Designing a nanobody against a Ferroglobus phenylalanyl-tRNA synthetase

The chemical problem at this site is that glutamates and lysines lie right beside nonpolar side chains on a largely helical surface. A binder has to cover the greasy parts while leaving each charge with a partner or access to water. The target sequence comes from the alpha subunit of Ferroglobus phenylalanyl-tRNA synthetase and may represent just one domain.

Target: MSHEIRVLEYLMHEKSKIEDMSKNMRIPEVILRSVLRALEEKKLVKAEGDVFSITEEGKKYLIELKRL

Starting nanobody: QVQLVESGGGSVQAGGSLRLSCAASGTIPNVLDRGWFRQAPGKEREGVAALLPSDGSAYYADSVKGRFTVSLDNAKNTVYLQMNSLKPEDTALYYCAARVVVPRGDGGSELYYYWGQGTQVTVSA

Both the structures and the verdicts on binding come from computation, with nothing measured. Numbering is sequential along each chain and follows no antibody scheme.

The starting nanobody uses all three CDR loops. CDR1 meets the target's Glu41, Lys42, Leu44 and Tyr61, while CDR2 covers its N-terminal residues and Leu65. CDR3 reaches target Lys43 and the helix running from Glu57 to Glu64. Every substitution is in the nanobody, and each step is compared with the reference, meaning the leading design at that point.

Step 1. L32Q in CDR1 is predicted to be very harmful. Leu32 rests against the target's Lys42, Leu44 and Tyr61, and with glutamine the complex cannot be modelled reliably. A polar amide probably pays to shed water here and finds little compensation among these carbon-rich side chains.

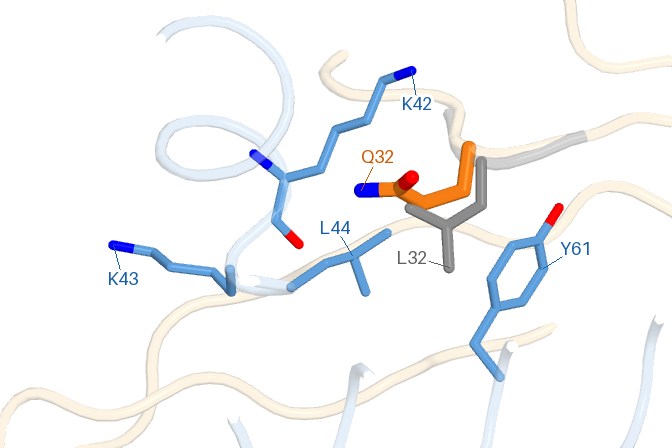
L32Q overlaid on the reference pose near target Lys42, Leu44 and Tyr61, with the old side chain gray, the new one orange and target residues blue. Dashes in these pictures mark polar contacts in a single prediction; the description keeps to bonds found in a majority of the models.

Step 2. L32F with L52I is also predicted to be very harmful. Leu32 loses its defined seat by target Leu44 and Tyr61, as does CDR2's Leu52 on target Ile5, because no dependable pose emerges. Both replacements are hydrophobic, which suggests a problem of shape, but this step cannot say at which position.

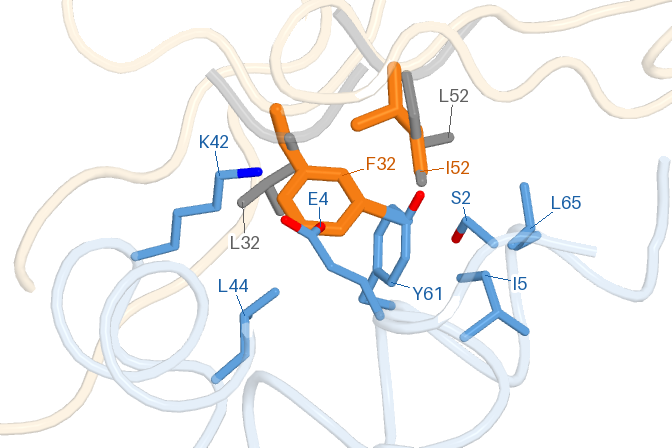
L32F and L52I, shown with target Ile5, Lys42, Leu44 and Tyr61.

Step 3. For R99W in CDR3, the prediction is severe harm. Arg99 lies along target Tyr61 and forms a salt bridge with target Glu64. Tryptophan cannot pair with that charge, and its rigid ring may not fit where a flexible chain does. The variant's placement is too uncertain to tell.

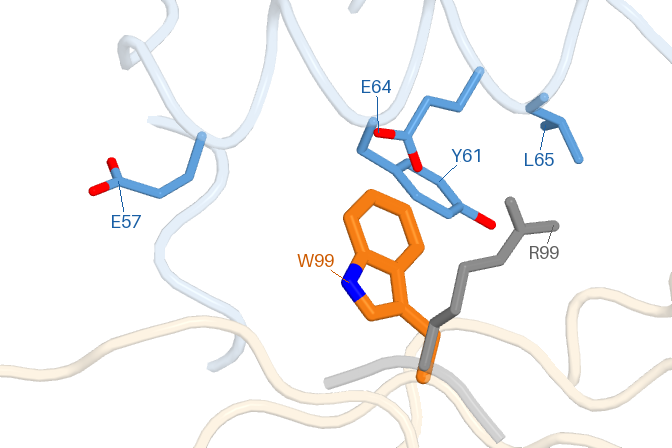
R99W overlaid on the reference pose, with target Tyr61 and Glu64.

Step 4. Combining N30Y and D33N in CDR1 is predicted to be strongly harmful. In the reference, Asn30 hydrogen-bonds to the backbone of target Glu41 and touches Glu41 and Lys42, while Asp33 contacts and hydrogen-bonds to target Tyr61. The variant has no trustworthy pose. Either the added bulk or the lost charge could be responsible.

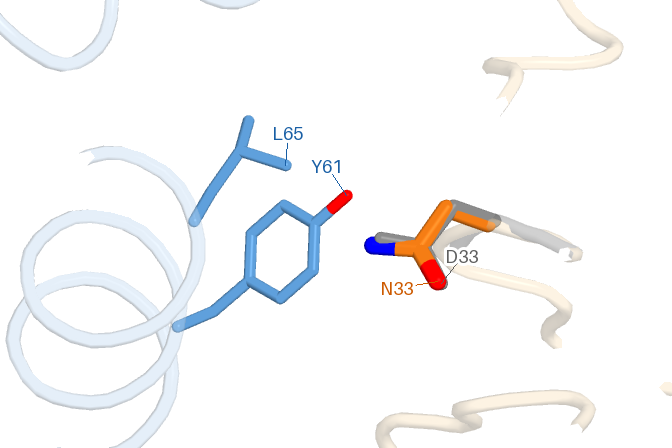
D33N overlaid on the reference pose, with target Tyr61 and Leu65.

Step 5. The CDR3 pair V101Y and L111Y comes out as very harmful to predicted binding. Val101 sits against target Lys43 and Glu57, and Leu111 against target Lys60 and Tyr61. With both enlarged, the nanobody finds no convincing position. Crowding is plausible, though neither tyrosine can be singled out.

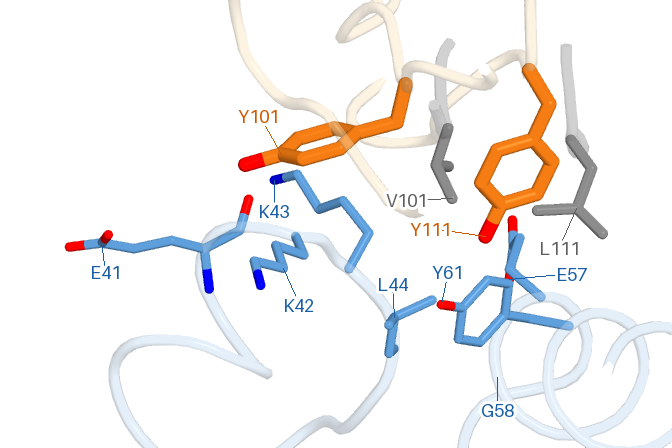
V101Y and L111Y, shown with target Lys43, Glu57 and Tyr61.

Step 6. D55N in CDR2 is predicted to be very harmful. Asp55 touches and hydrogen-bonds to target Ser2, and the asparagine variant cannot be placed with confidence. Since the two side chains are nearly the same size, the likely difference is the carboxylate, a stronger hydrogen-bond acceptor than an amide.

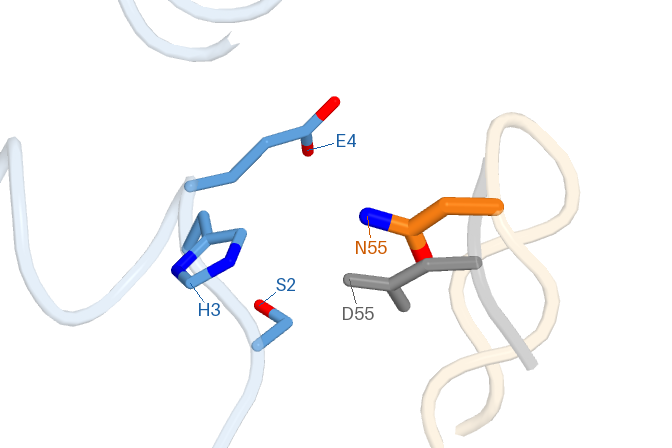
D55N beside target Ser2, His3 and Glu4.

Step 7. L32F on its own is predicted to be highly harmful. Leucine's fit against target Lys42, Leu44 and Tyr61 again gives way to an uncertain pose. Together with glutamine, this suggests that the spot needs leucine's shape as well as its hydrophobicity. L32F is also enough to account for step 2, leaving the effect of L52I unknown.

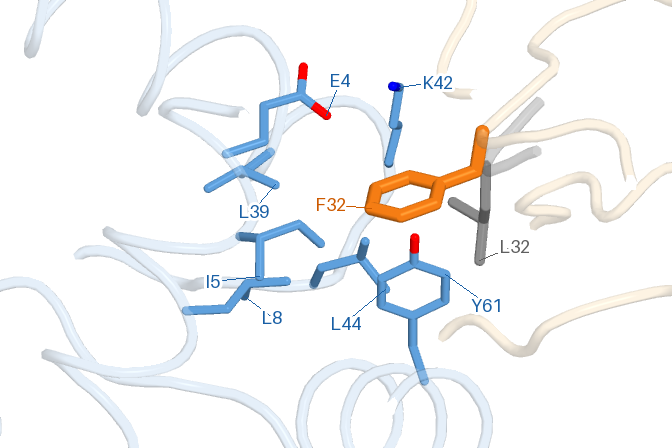
L32F among target residues including Lys42, Leu44 and Tyr61.

Step 8. L111M is predicted to do substantial harm. Methionine still touches target Lys60 and Tyr61, and the backbone of binder Leu32 gains a hydrogen bond to Tyr61. Elsewhere, binder Asn30 loses its packing against target Glu41 and Lys42, and binder Ser54 loses its hydrogen bond to target Glu4. The longer, unbranched chain may shift how the whole nanobody sits.

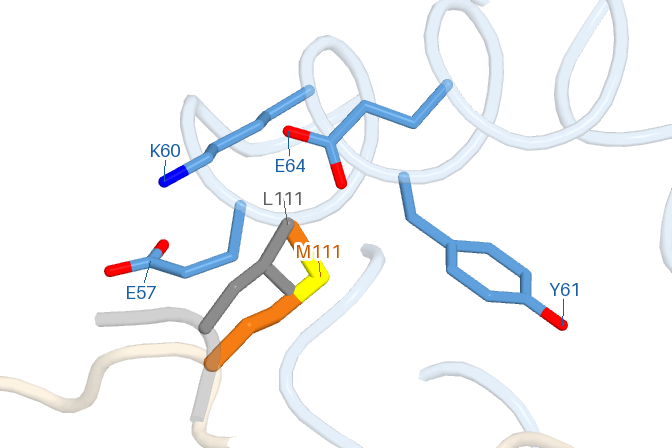
L111M beside target Glu57, Lys60, Tyr61 and Glu64.

Step 9. N30Y with S109W is predicted to be helpful, and the variant becomes the reference. Tyr30 stays against target Glu41 and Lys42 but gives up the backbone hydrogen bond. In CDR3, Trp109 trades serine's hydrogen bond to target Glu57 for packing against Lys43 and Glu57. Lysine and glutamate have hydrocarbon stems that a broad ring can cover, which may explain the gain, although this step alone cannot divide the credit.

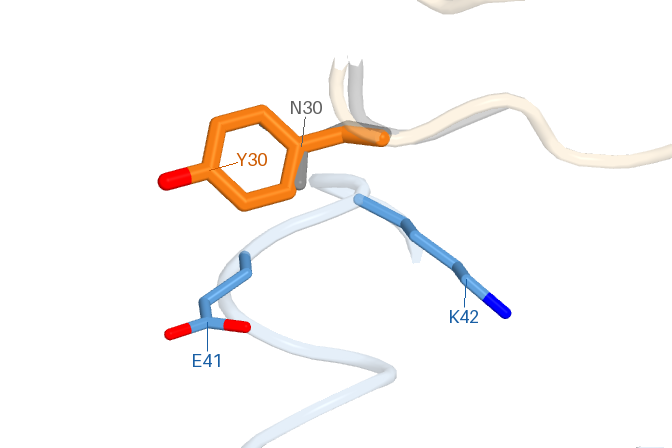
N30Y beside target Glu41 and Lys42.

Step 10. S57T with V101W is predicted to be very harmful. CDR2's Ser57 only grazes target Ser2, whereas Val101 shares target Lys43 and Glu57 with binder Trp109. No reliable complex results. A second tryptophan might overfill that area, but the threonine's part is unresolved.

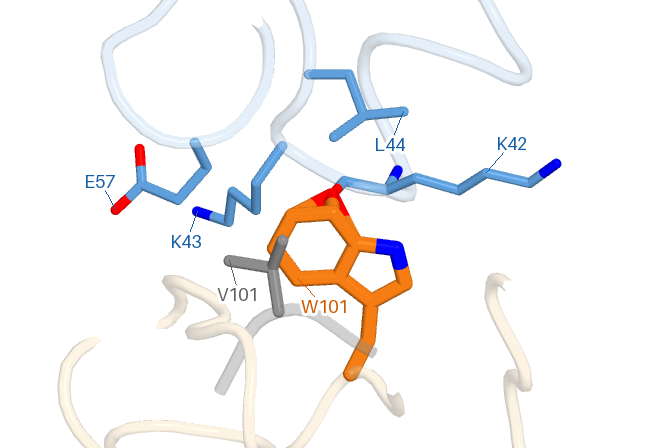
V101W with target Lys42, Lys43, Leu44 and Glu57.

Step 11. Pairing Y30D with L111N brings a large, harmful change in predicted binding. Asp30 puts a negative charge near target Glu41. Asn111 just brushes target Lys60 and no longer covers Tyr61. The hydrogen bonds from binder Asp33 to target Tyr61 and from binder Tyr113 to target Glu64 disappear, although the Leu32 backbone gains one to Tyr61. Repulsion and lost nonpolar cover are both candidate causes.

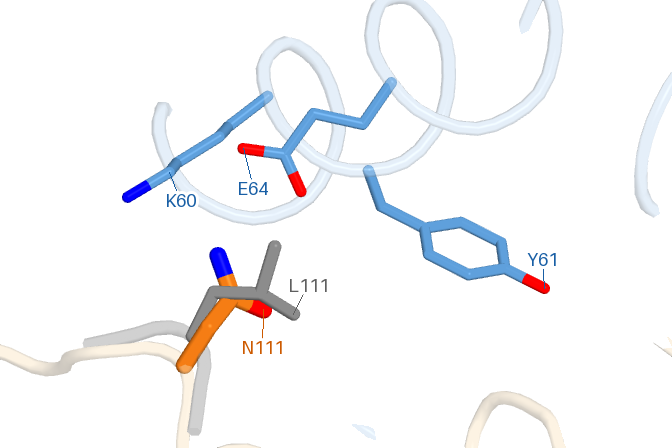
L111N with target Lys60, Tyr61 and Glu64.

Step 12. L52Q is predicted to be severely harmful. Leu52 makes a hydrophobic contact with target Ile5, and with glutamine there the binding mode is undetermined. An isoleucine side chain offers an amide nothing to hydrogen-bond with, so this position probably needs to stay nonpolar.

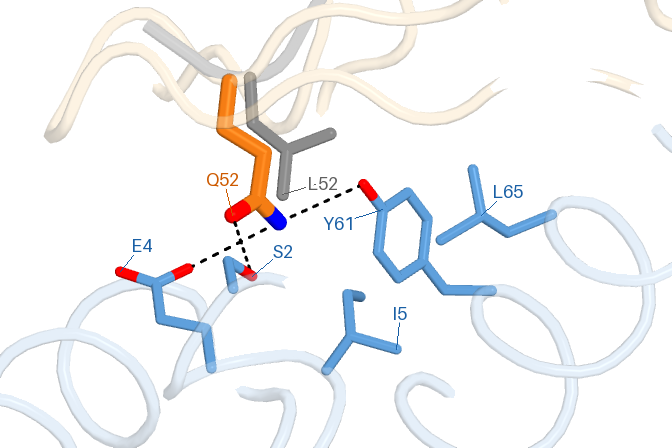
L52Q with target Ser2, Glu4, Ile5 and Leu65.

Step 13. Y30I plus L111R is predicted to be very harmful. Tyr30's contact with target Glu41 and Lys42 and Leu111's with target Lys60 and Tyr61 are replaced by no dependable arrangement. Arginine would bring positive charge next to Lys60, a reasonable suspect, but the isoleucine may also contribute.

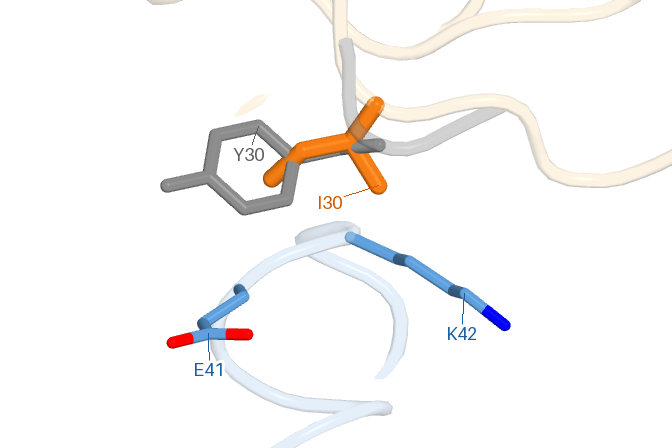
Y30I overlaid on the reference pose, with target Glu41 and Lys42.

Step 14. Making L52N and R99G together is predicted to be strongly harmful, and the pose is again unreliable. Asparagine puts a polar group against target Ile5, while glycine removes the side chain lying along target Tyr61 and may loosen CDR3. This agrees with the single substitutions at both positions without showing which matters more.

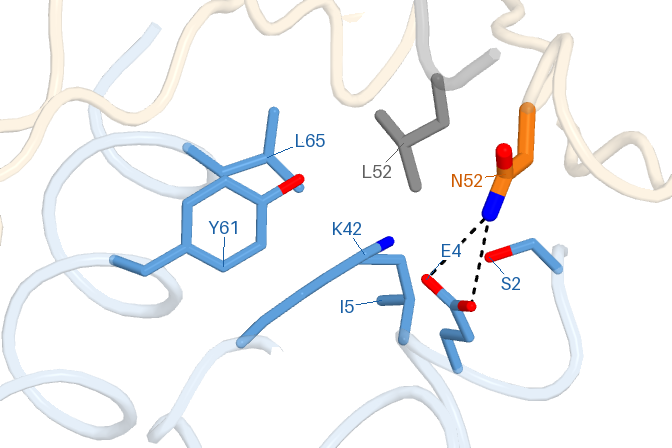
L52N with target residues including Glu4, Ile5 and Leu65.

Step 15. Y30F with Y113D is predicted to be very harmful. Phe30 retains only a glancing contact with target Glu41. CDR3's Tyr113 hydrogen-bonds to target Glu64, but the shorter, like-charged aspartate keeps no consistent contact. Packing also lapses between binder Asp55, Arg99 and Val101 and target Ser2, Tyr61 and Glu57, respectively. The loosening is widespread and cannot be assigned to either substitution.

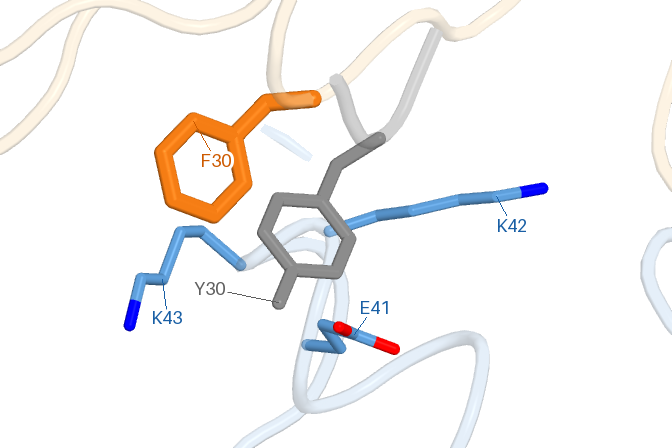
Y30F with target Glu41, Lys42 and Lys43.

Step 16. Y30N is predicted to be helpful, and this variant takes over as the reference. Asparagine touches target Glu41 and Lys42 just as tyrosine does, so the contacts do not explain the gain. The design now differs from the start only by S109W, which identifies the tryptophan as the useful part of step 9.

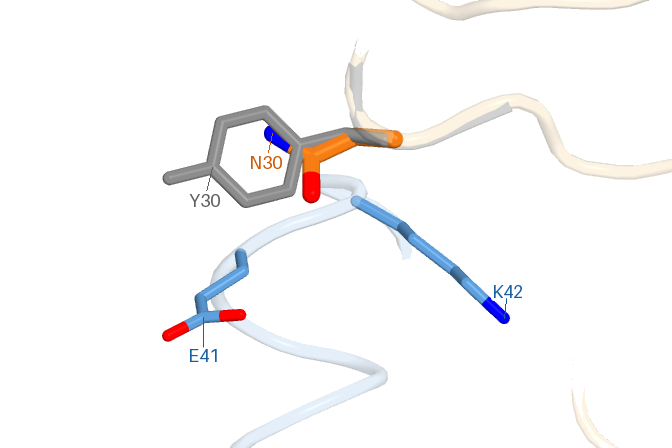
Y30N beside target Glu41 and Lys42.

Step 17. With D33Y, the predicted effect is very harmful. Asp33 contacts and hydrogen-bonds to target Tyr61, whereas Tyr33 ends up against target Met12 and Ile63 in a different pose. The ring probably cannot fit in the aspartate's place, and its new hydrophobic contacts come with the loss of the original binding mode.

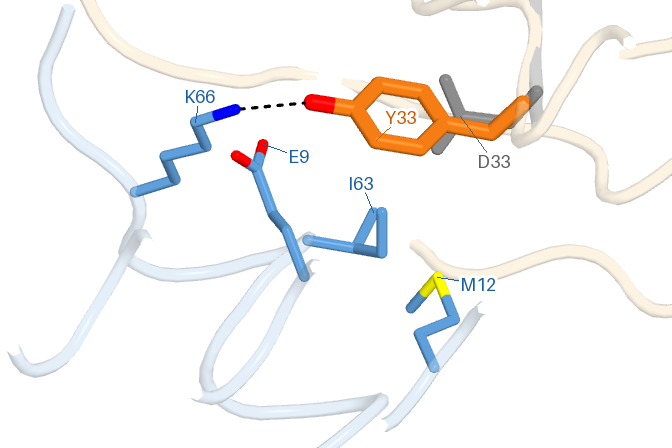
D33Y with the previous binder overlaid on the variant's pose, near target Glu9, Met12, Ile63 and Lys66.

Step 18. N30D is predicted to be harmless, with about the same result as the reference, which is retained. Asp30 still lies against target Glu41 and Lys42, and binder Ser54 gains a hydrogen bond to Lys42. The neighboring lysine may offset repulsion from Glu41. This variant differs from that of step 11 only in keeping Leu111, so the harm there traces to L111N.

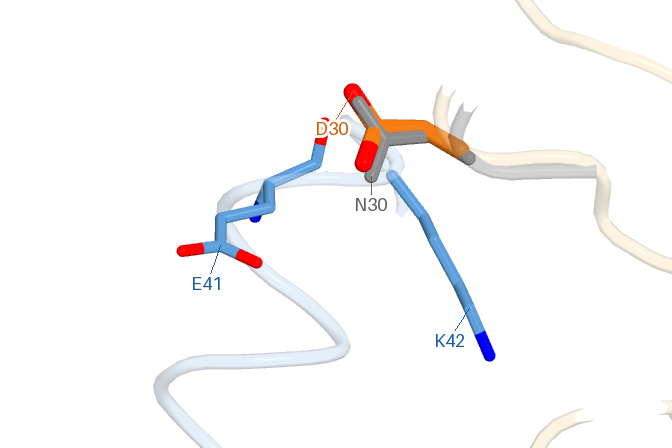
N30D beside target Glu41 and Lys42.

The best design overall is the one from step 16. It carries only S109W, yet its modelled interface is confident and it is predicted to bind far better than the starting nanobody.

Final nanobody: QVQLVESGGGSVQAGGSLRLSCAASGTIPNVLDRGWFRQAPGKEREGVAALLPSDGSAYYADSVKGRFTVSLDNAKNTVYLQMNSLKPEDTALYYCAARVVVPRGDGGWELYYYWGQGTQVTVSA

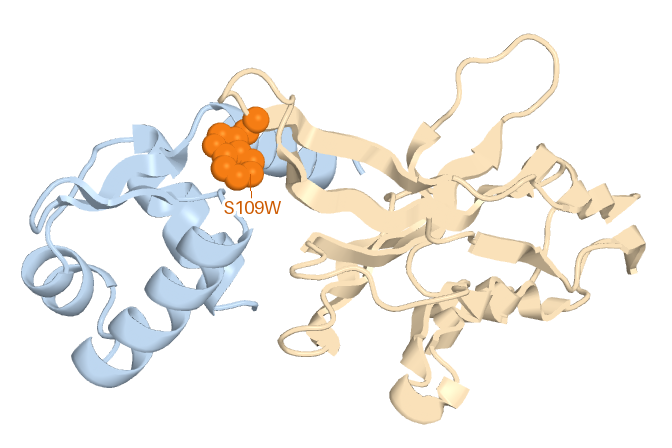
The final complex, with the target pale blue, the nanobody pale orange and the substituted side chain, Trp109, as orange spheres.

The predictions favor a binder that closely surrounds target Tyr61. That means leucine at binder positions 32 and 111, a hydrogen-bonding aspartate at 33 and arginine at 99. Arg99 keeps its contact with the ring in the final model, although its salt bridge to target Glu64 is no longer seen. At the target's N-terminal end, the predictions favor nonpolar Leu52 against Ile5 and the Asp55 carboxylate at Ser2. Binder Ser54 and Tyr59 add contacts with target Glu4 and Leu65 but are never varied.

The one place where extra bulk is predicted to pay is binder position 109, where tryptophan covers target Lys43 and Glu57 alongside the small Val101. Position 30 is more forgiving, with asparagine and aspartate about equal and both preferable to tyrosine.

The predictions argue against polar amides at binder positions 32, 52 and 111, aromatic rings at 32, 33 and 99, and neutralizing Asp55. Rings at 101 look unpromising too, though they are tried only in pairs of substitutions. Even conservative swaps such as L111M are predicted to be costly, so the favored approach is to preserve the fit around target Tyr61 and Ile5 and add coverage beside it, over Lys43 and Glu57.